# Editing an antibody Fv against lipoate–protein ligase

The target was lipoate–protein ligase from Methanomassiliicoccales.

Target sequence (possibly a single domain): MERRVRVAGGKTLVLDVDCQGEEVVRIRISGDFFFYPEEGLAKLESFLVEEKVWKANDPGAIIADYLSENDLRAVGFGPSDLAFLLRGSKC

Starting Fv, numbered sequentially along each chain: VH: QITLKESGPTLVKPTQTLTLTCTVSGFSLASYYMNWIRQPPGKALEWLGVIGESGLELYNAAFMSRLTITKDNSKNQVVLTMNNMDPVDTATYYCARMSDENNYYALDYWGQGTLVTVSS VL: DIQMTQSPSSLSASVGDRVTITCKASQDIDSYVAWYQQKPGKAPKLLIYDASTRATGVPDRFSGSGYGTDFTFTISSLQPEDIATYFCQQIDDPVITFGQGTKLEIK

Predicted complex (target, then binder):
Amino acid sequence: MERRVRVAGGKTLVLDVDCQGEEVVRIRISGDFFFYPEEGLAKLESFLVEEKVWKANDPGAIIADYLSENDLRAVGFGPSDLAFLLRGSKC
Amino acid sequence: QITLKESGPTLVKPTQTLTLTCTVSGFSLASYYMNWIRQPPGKALEWLGVIGESGLELYNAAFMSRLTITKDNSKNQVVLTMNNMDPVDTATYYCARMSDENNYYALDYWGQGTLVTVSS
Amino acid sequence: DIQMTQSPSSLSASVGDRVTITCKASQDIDSYVAWYQQKPGKAPKLLIYDASTRATGVPDRFSGSGYGTDFTFTISSLQPEDIATYFCQQIDDPVITFGQGTKLEIK
Repeated sequence: MERRVRVAGGKTLVLDVDCQGEEVVRIRISGDFFFYPEEGLAKLESFLVEEKVWKANDPGAIIADYLSENDLRAVGFGPSDLAFLLRGSKC
Repeated sequence: QITLKESGPTLVKPTQTLTLTCTVSGFSLASYYMNWIRQPPGKALEWLGVIGESGLELYNAAFMSRLTITKDNSKNQVVLTMNNMDPVDTATYYCARMSDENNYYALDYWGQGTLVTVSS
Repeated sequence: DIQMTQSPSSLSASVGDRVTITCKASQDIDSYVAWYQQKPGKAPKLLIYDASTRATGVPDRFSGSGYGTDFTFTISSLQPEDIATYFCQQIDDPVITFGQGTKLEIK
């Protein structure tokens, strides 16, 4: 499953959700953004799957806290944009 | 008390550009995703698009080439701009607030709607 | 896009009757369906979300059920003020889609 949106400045944010049967096994975040440090993006992607963040009460807050606690920074999208794309993720 | 109100009613000629303004009160526009939906006379609802708090935009693919949604949080206004209007675009147009509940894209509050007539 | 197929297209019933309307999703959407009431000349009003949760102020006679692809909306005892068109909406995907509507009339 792929979801694509435009964010601030006309930039693109893309979310890809991979499934094995009914289980979400991978989430990929791509598009027109910078992520610091670069290796942190894969960690965020894994965190989203492991904690099933899209099922949480406030996914945006969870994402924001994760970025802050792990000294991660995204330029080109915010936690609320990612949370919006994550709503209702499943297989 | 939450309210949404669309401008109009509006009469436009074919090929002209439609501009509709939704004015909201009773909630912080900055914190909510706002949608435009239309309903041709006697027909089903058609979702047009959504604009979010960070400038996130998503449009129905059928309309995206001629559709722009903007918002001004300081004025409590959401604006729909739709180019190259055609008689088939005659409909009642609604603005609607998206629920802030997680995992849901439900539309919890709607404006009263405004009739847009496109005729030659 | 997720298609929502609603049935019946129209329905005529008597006051006090139990009325059932169905929606079928083109893919599994878990419980992520909403139901709206649209009275003549008025905007839609959210009645049910998450398949079975009533919105604030919605009378108990309105209920919903279902999971996966098949969803049911029920009015347990039809009242005269329930004349309206009823729509389902999938709330699973941000590309919003609606059922075509069911026009409910009182005999």

All structures and outcomes here were predicted by a model, and none was measured.

## 1. Heavy N102Q and light I29V+Y32I

Heavy N102 hydrogen-bonded to the backbone of target N57. Light Y32 lay against target K90, which light I29 only grazed. The variant scored level with the starting design, which remained the reference. No edited residue kept a stable contact, while heavy Y33 and S54 gained hydrogen bonds to target D81, so the lost contacts were probably minor or compensated.

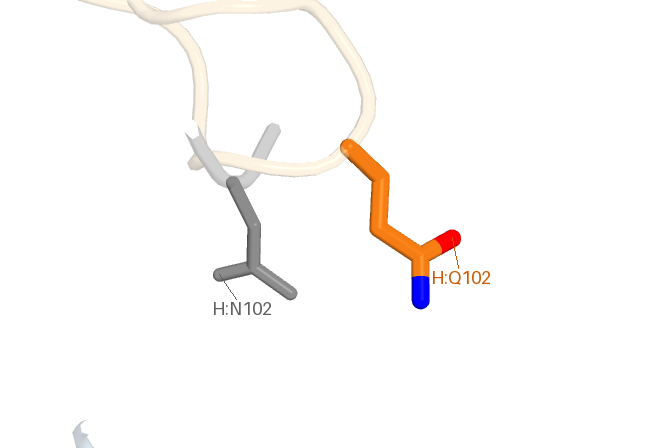
Heavy N102Q, with the old binder overlaid on the new pose, old side chain gray and new orange; target residues, blue elsewhere, were too distant to draw. Only one of the repeated predictions is pictured each time, with dashes for its possible hydrogen bonds; the text counts only contacts that most of the models share.

## 2. Heavy Y33V+S54H+L56W

Heavy Y33 and S54 hydrogen-bonded to target S80, and heavy L56 rested against target V5, D81 and F84. This variant underperformed the reference in silico and was dropped. Its pose was uncertain, though tryptophan may have been too bulky for the leucine's site.

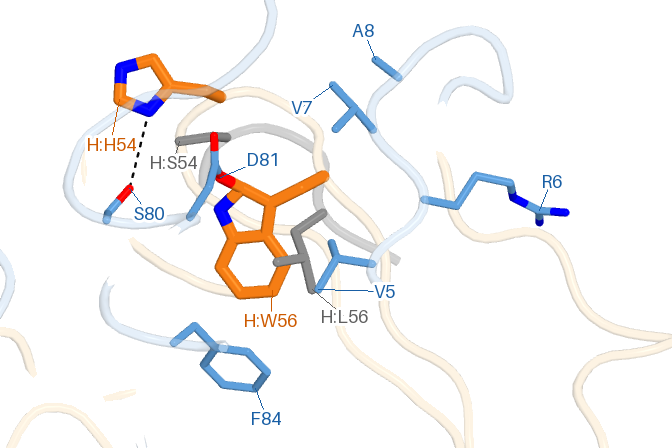
Heavy S54H+L56W with target V5, S80, D81 and F84.

## 3. Heavy L56Y+D100T+N102H

Heavy L56 touched target V5, D81 and F84, heavy D100 brushed target R87, and heavy N102 hydrogen-bonded to target N57. Predicted affinity decreased, and the reference stood. No reliable pose emerged; an aromatic ring at heavy 56 was again a plausible cause.

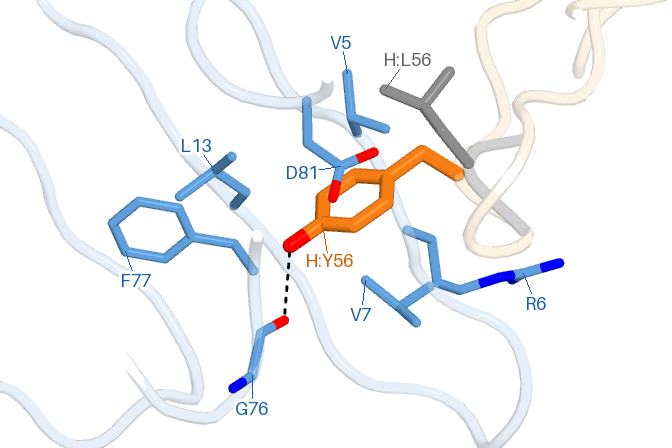
Heavy L56Y with target V5, V7, F77 and D81.

## 4. Heavy E53P and light Y32K+D92Y

Heavy E53 hydrogen-bonded to target S80. Light Y32 leaned on target K90, with which light D92 formed a salt bridge. The calculation favored this variant, making it the reference. Light Y92 lay against target G88, while the other two new residues made no lasting contact. Heavy S54 gained a hydrogen bond to target D81, and heavy L58 reached target F84. Proline may have stiffened CDR-H2 in a useful shape, but its effect was not isolated.

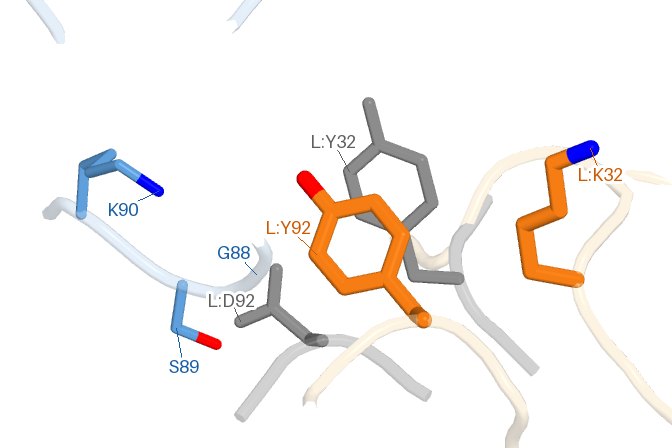
Light Y32K+D92Y with target G88, S89 and K90.

## 5. Heavy E57D and light Y92W+D93S

Heavy E57 held target R6 through a backbone hydrogen bond and a salt bridge. Light Y92 touched target G88, and light D93 paired with target R3. The variant scored far below the reference and was discarded. It could not be placed with confidence. Shortening one acid and removing another may have weakened both arginine pairings.

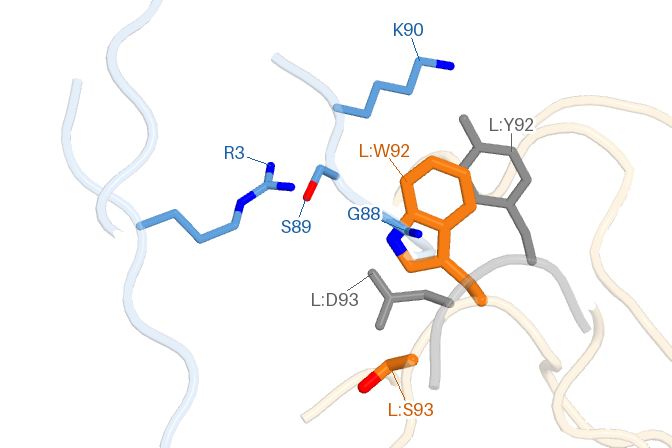
Light Y92W+D93S with target R3, G88, S89 and K90.

## 6. Heavy L56E+L58V+Y104Q

Heavy L56 and L58 covered target V5 and F84, the former also meeting target D81, and heavy Y104 lay along target R87. Predicted affinity decreased sharply, so the reference stayed. In an altered pose, heavy E56 touched target S80, heavy V58 kept its predecessor's partners, and the heavy Q104 backbone hydrogen-bonded to target R87. A carboxylate probably suited neither the hydrophobic patch nor the acidic target D81.

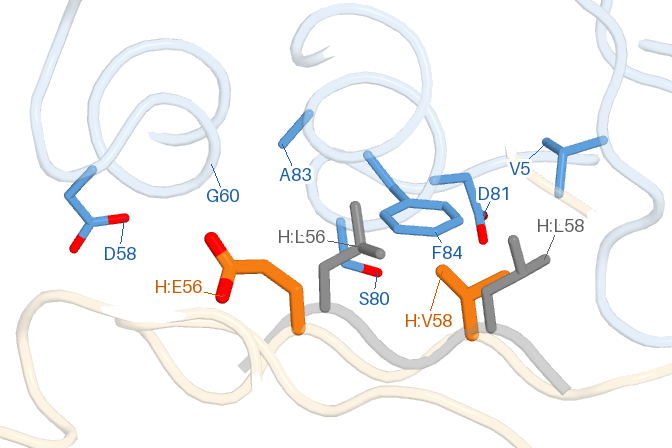
Heavy L56E+L58V with target V5, S80, D81 and F84, the old binder overlaid on the new pose.

## 7. Heavy V50I+L56F and light Y92T

Heavy V50 grazed target F84, heavy L56 sat against target V5, D81 and F84, and light Y92 met target G88. Strongly disfavored by the calculation, the variant was set aside. Its placement was unreliable, but two enlarged side chains may have crowded target F84.

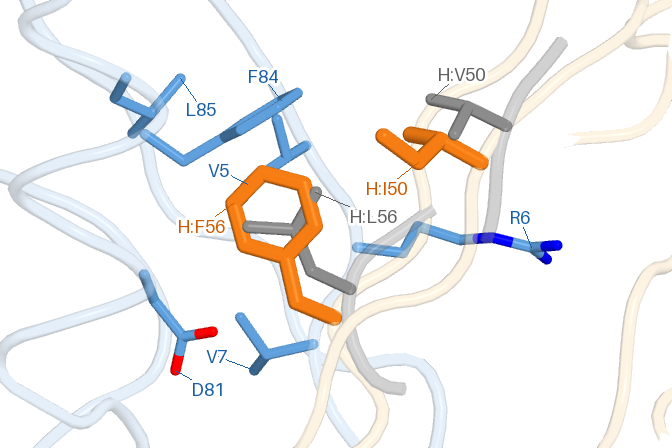
Heavy V50I+L56F with target V5, D81, F84 and L85.

## 8. Heavy Y33H+S54E and light I91T

Heavy Y33 rested on target F84, heavy S54 hydrogen-bonded to target D81, and light I91 had no regular partner. The variant outperformed the reference in silico and replaced it. Heavy H33 kept target F84 and added a hydrogen bond to target D81, as did the backbones of heavy G55 and L56. Heavy E54 hydrogen-bonded to the backbones of target G78, S80 and D81, and the light T91 backbone to target R87. Carboxylates suit the exposed amides at the start of a helix, which may have outweighed repulsion from target D81, although the three edits were not separated.

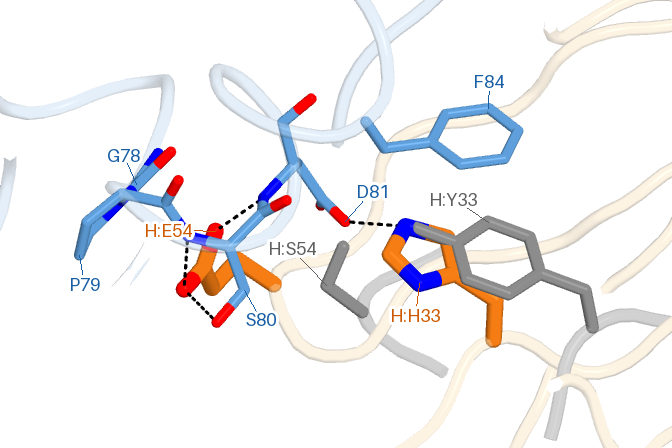
Heavy Y33H+S54E with target G78, P79, S80, D81 and F84.

## 9. Heavy L58S+N102D and light D30S

Heavy L58 lightly touched target V5 and F84, heavy N102 brushed target N57, and light D30 formed a salt bridge with target K90. There was a large decrease in predicted affinity, and the edits were not kept. With the pose unresolved, losing the salt bridge and some hydrophobic cover was only a possible explanation.

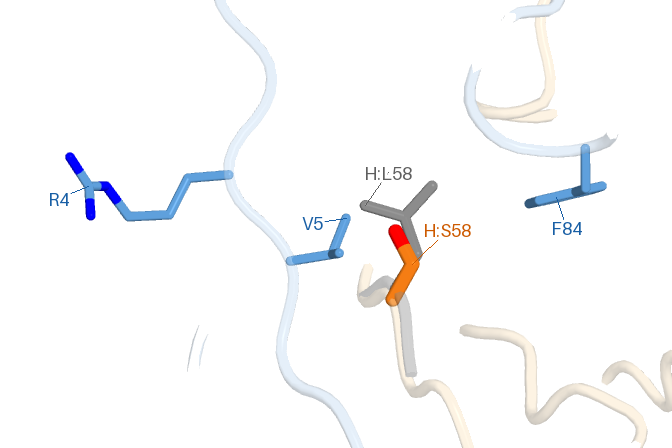
Heavy L58S with target R4, V5 and F84, the variant overlaid on the reference pose.

## 10. Heavy V50K+E54M+N102Y

Heavy V50 contacted target F84, heavy E54 hydrogen-bonded to target G78, S80 and D81, and heavy N102 skimmed target N57. The variant underperformed badly in silico, leaving the reference in place. The model settled on no pose. Methionine could not replace the carboxylate's hydrogen bonds, and lysine probably put a charge in a nonpolar spot.

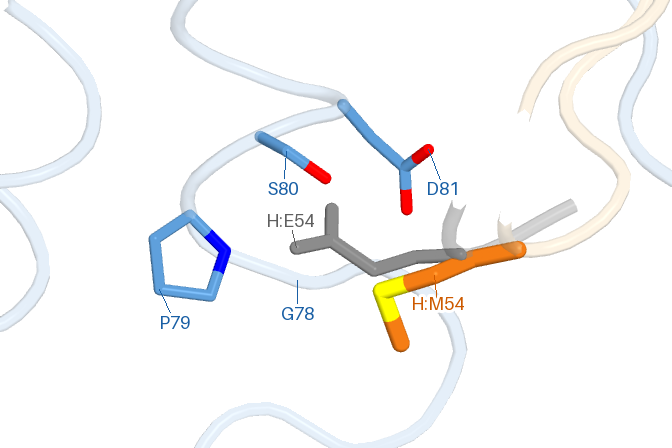
Heavy E54M with target G78, P79, S80 and D81.

## 11. Heavy D100P and light I96T

Heavy D100 only just reached target N57, and light I96 made no persistent contact. This pair scored above the reference and was carried forward. Neither position gained a partner, though heavy P53 now touched target S80. The contacts did not readily explain the gain; proline may have restrained CDR-H3.

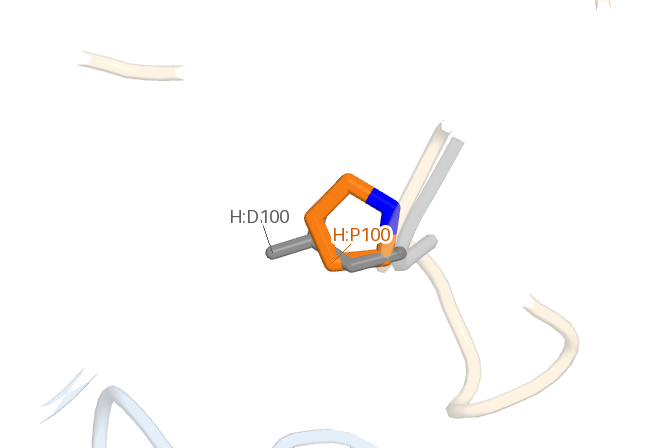
Heavy D100P, with no target residue near enough to draw.

## 12. Heavy G52Y and light D93Q

Heavy G52 sat at the edge of target D81, and light D93 formed a salt bridge with target R3. The calculation heavily disfavored the variant, and the reference was retained. No dependable pose was found. Tyrosine may not have fitted where glycine did, and glutamine lacked the charge to pair with arginine.

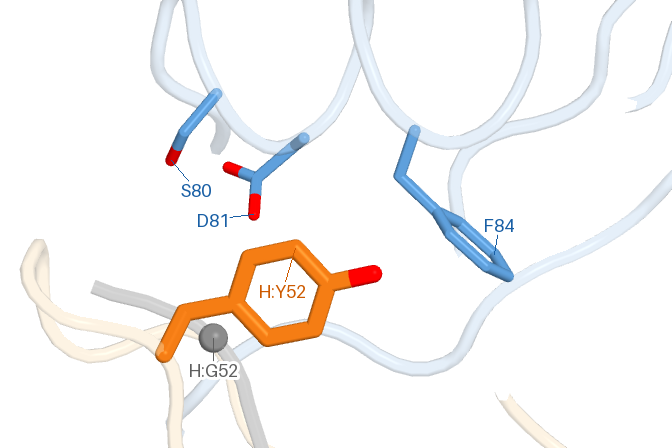
Heavy G52Y with target S80, D81 and F84.

## 13. Heavy H33Y and light Y92D

Heavy H33 hydrogen-bonded to target D81 and touched target F84, while light Y92 lay against target G88 and K90. With both starting residues restored, predicted affinity decreased, and the reference held. Heavy Y33 bonded to target S80 instead, heavy E54 lost two of its hydrogen bonds, and light D92 regained its salt bridge with target K90. The larger tyrosine may have disturbed the network around heavy E54.

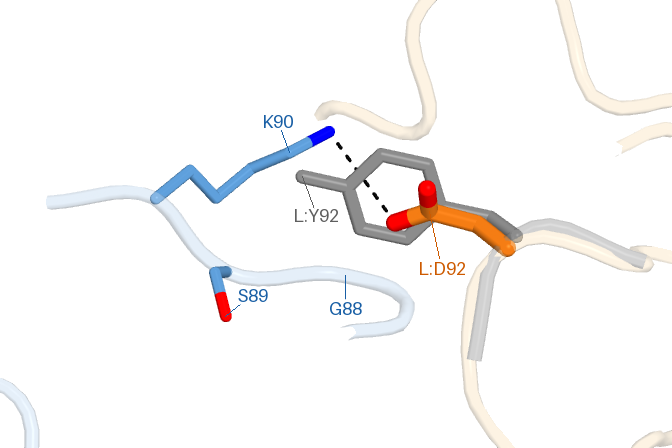
Light Y92D with target G88, S89 and K90.

## 14. Heavy Y104L+A106P and light Y92D

Heavy Y104 and A106 had no consistent target contact, and light Y92 rested on target G88 and K90. Predicted affinity increased, and the variant became the reference. The heavy L104 backbone hydrogen-bonded to target R87, light D92 paired with target K90, and heavy P106 stayed clear. Since light Y92D also appeared in variant 13, the gain more likely came from reshaping CDR-H3, and the earlier loss from heavy H33Y.

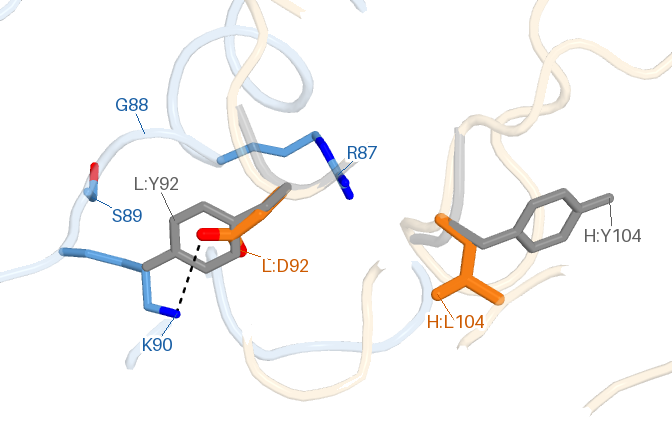
Heavy Y104L and light Y92D with target R87, G88, S89 and K90.

## 15. Heavy P53Q+E54S+L104Y

Heavy P53 touched target S80, heavy E54 hydrogen-bonded to target S80 and D81, and the heavy L104 backbone to target R87. Scoring far below the reference, this variant was not adopted. Heavy Q53 hydrogen-bonded to target S80 and heavy S54 to target G78 and D81, but heavy Y104 only brushed target N57 and R87, and heavy H33 lost its bond to target D81. Serine may have capped the helix less well than glutamate, though any of the edits could have contributed.

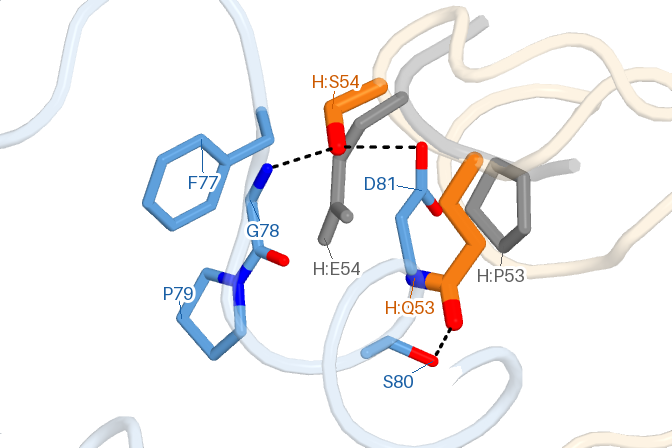
Heavy P53Q+E54S with target G78, P79, S80 and D81.

## Final design

Variant 14 was the best overall and scored far above the start, with a confidently predicted interface. It carried heavy Y33H+E53P+S54E+D100P+Y104L+A106P and light Y32K+I91T+I96T.

Final sequence: VH: QITLKESGPTLVKPTQTLTLTCTVSGFSLASYHMNWIRQPPGKALEWLGVIGPEGLELYNAAFMSRLTITKDNSKNQVVLTMNNMDPVDTATYYCARMSPENNLYPLDYWGQGTLVTVSS VL: DIQMTQSPSSLSASVGDRVTITCKASQDIDSKVAWYQQKPGKAPKLLIYDASTRATGVPDRFSGSGYGTDFTFTISSLQPEDIATYFCQQTDDPVTTFGQGTKLEIK

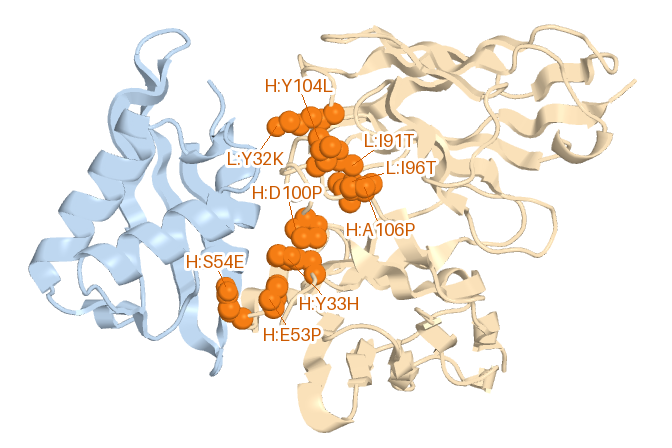
The final complex, target pale blue and binder pale orange, with side chains that differ from the start as orange spheres.

## What the target wanted from a binder

Because edits always came in groups, preferences at single positions were inferred. The predictions favored a polar network at the start of the helix bearing target S80 and D81, with glutamate at heavy 54 and histidine at heavy 33. Beside it, they favored nonpolar cover for target V5, F84 and L85 from heavy V50, L56, M98 and Y105 and light P94. Heavy E57 paired with the backbone of target R6, while heavy N103 and the backbones of heavy L104 and light T91 held target R87. Acids at light 30, 92 and 93 matched target K90 and R3. Prolines at heavy 53, 100 and 106 each arrived in a favored variant, possibly by steadying loops.

The calculation disfavored every variant with an aromatic or acidic residue at heavy 56, more bulk at heavy 50 or 52, a smaller residue at heavy 58, or an acid removed from heavy 54, light 30 or light 93.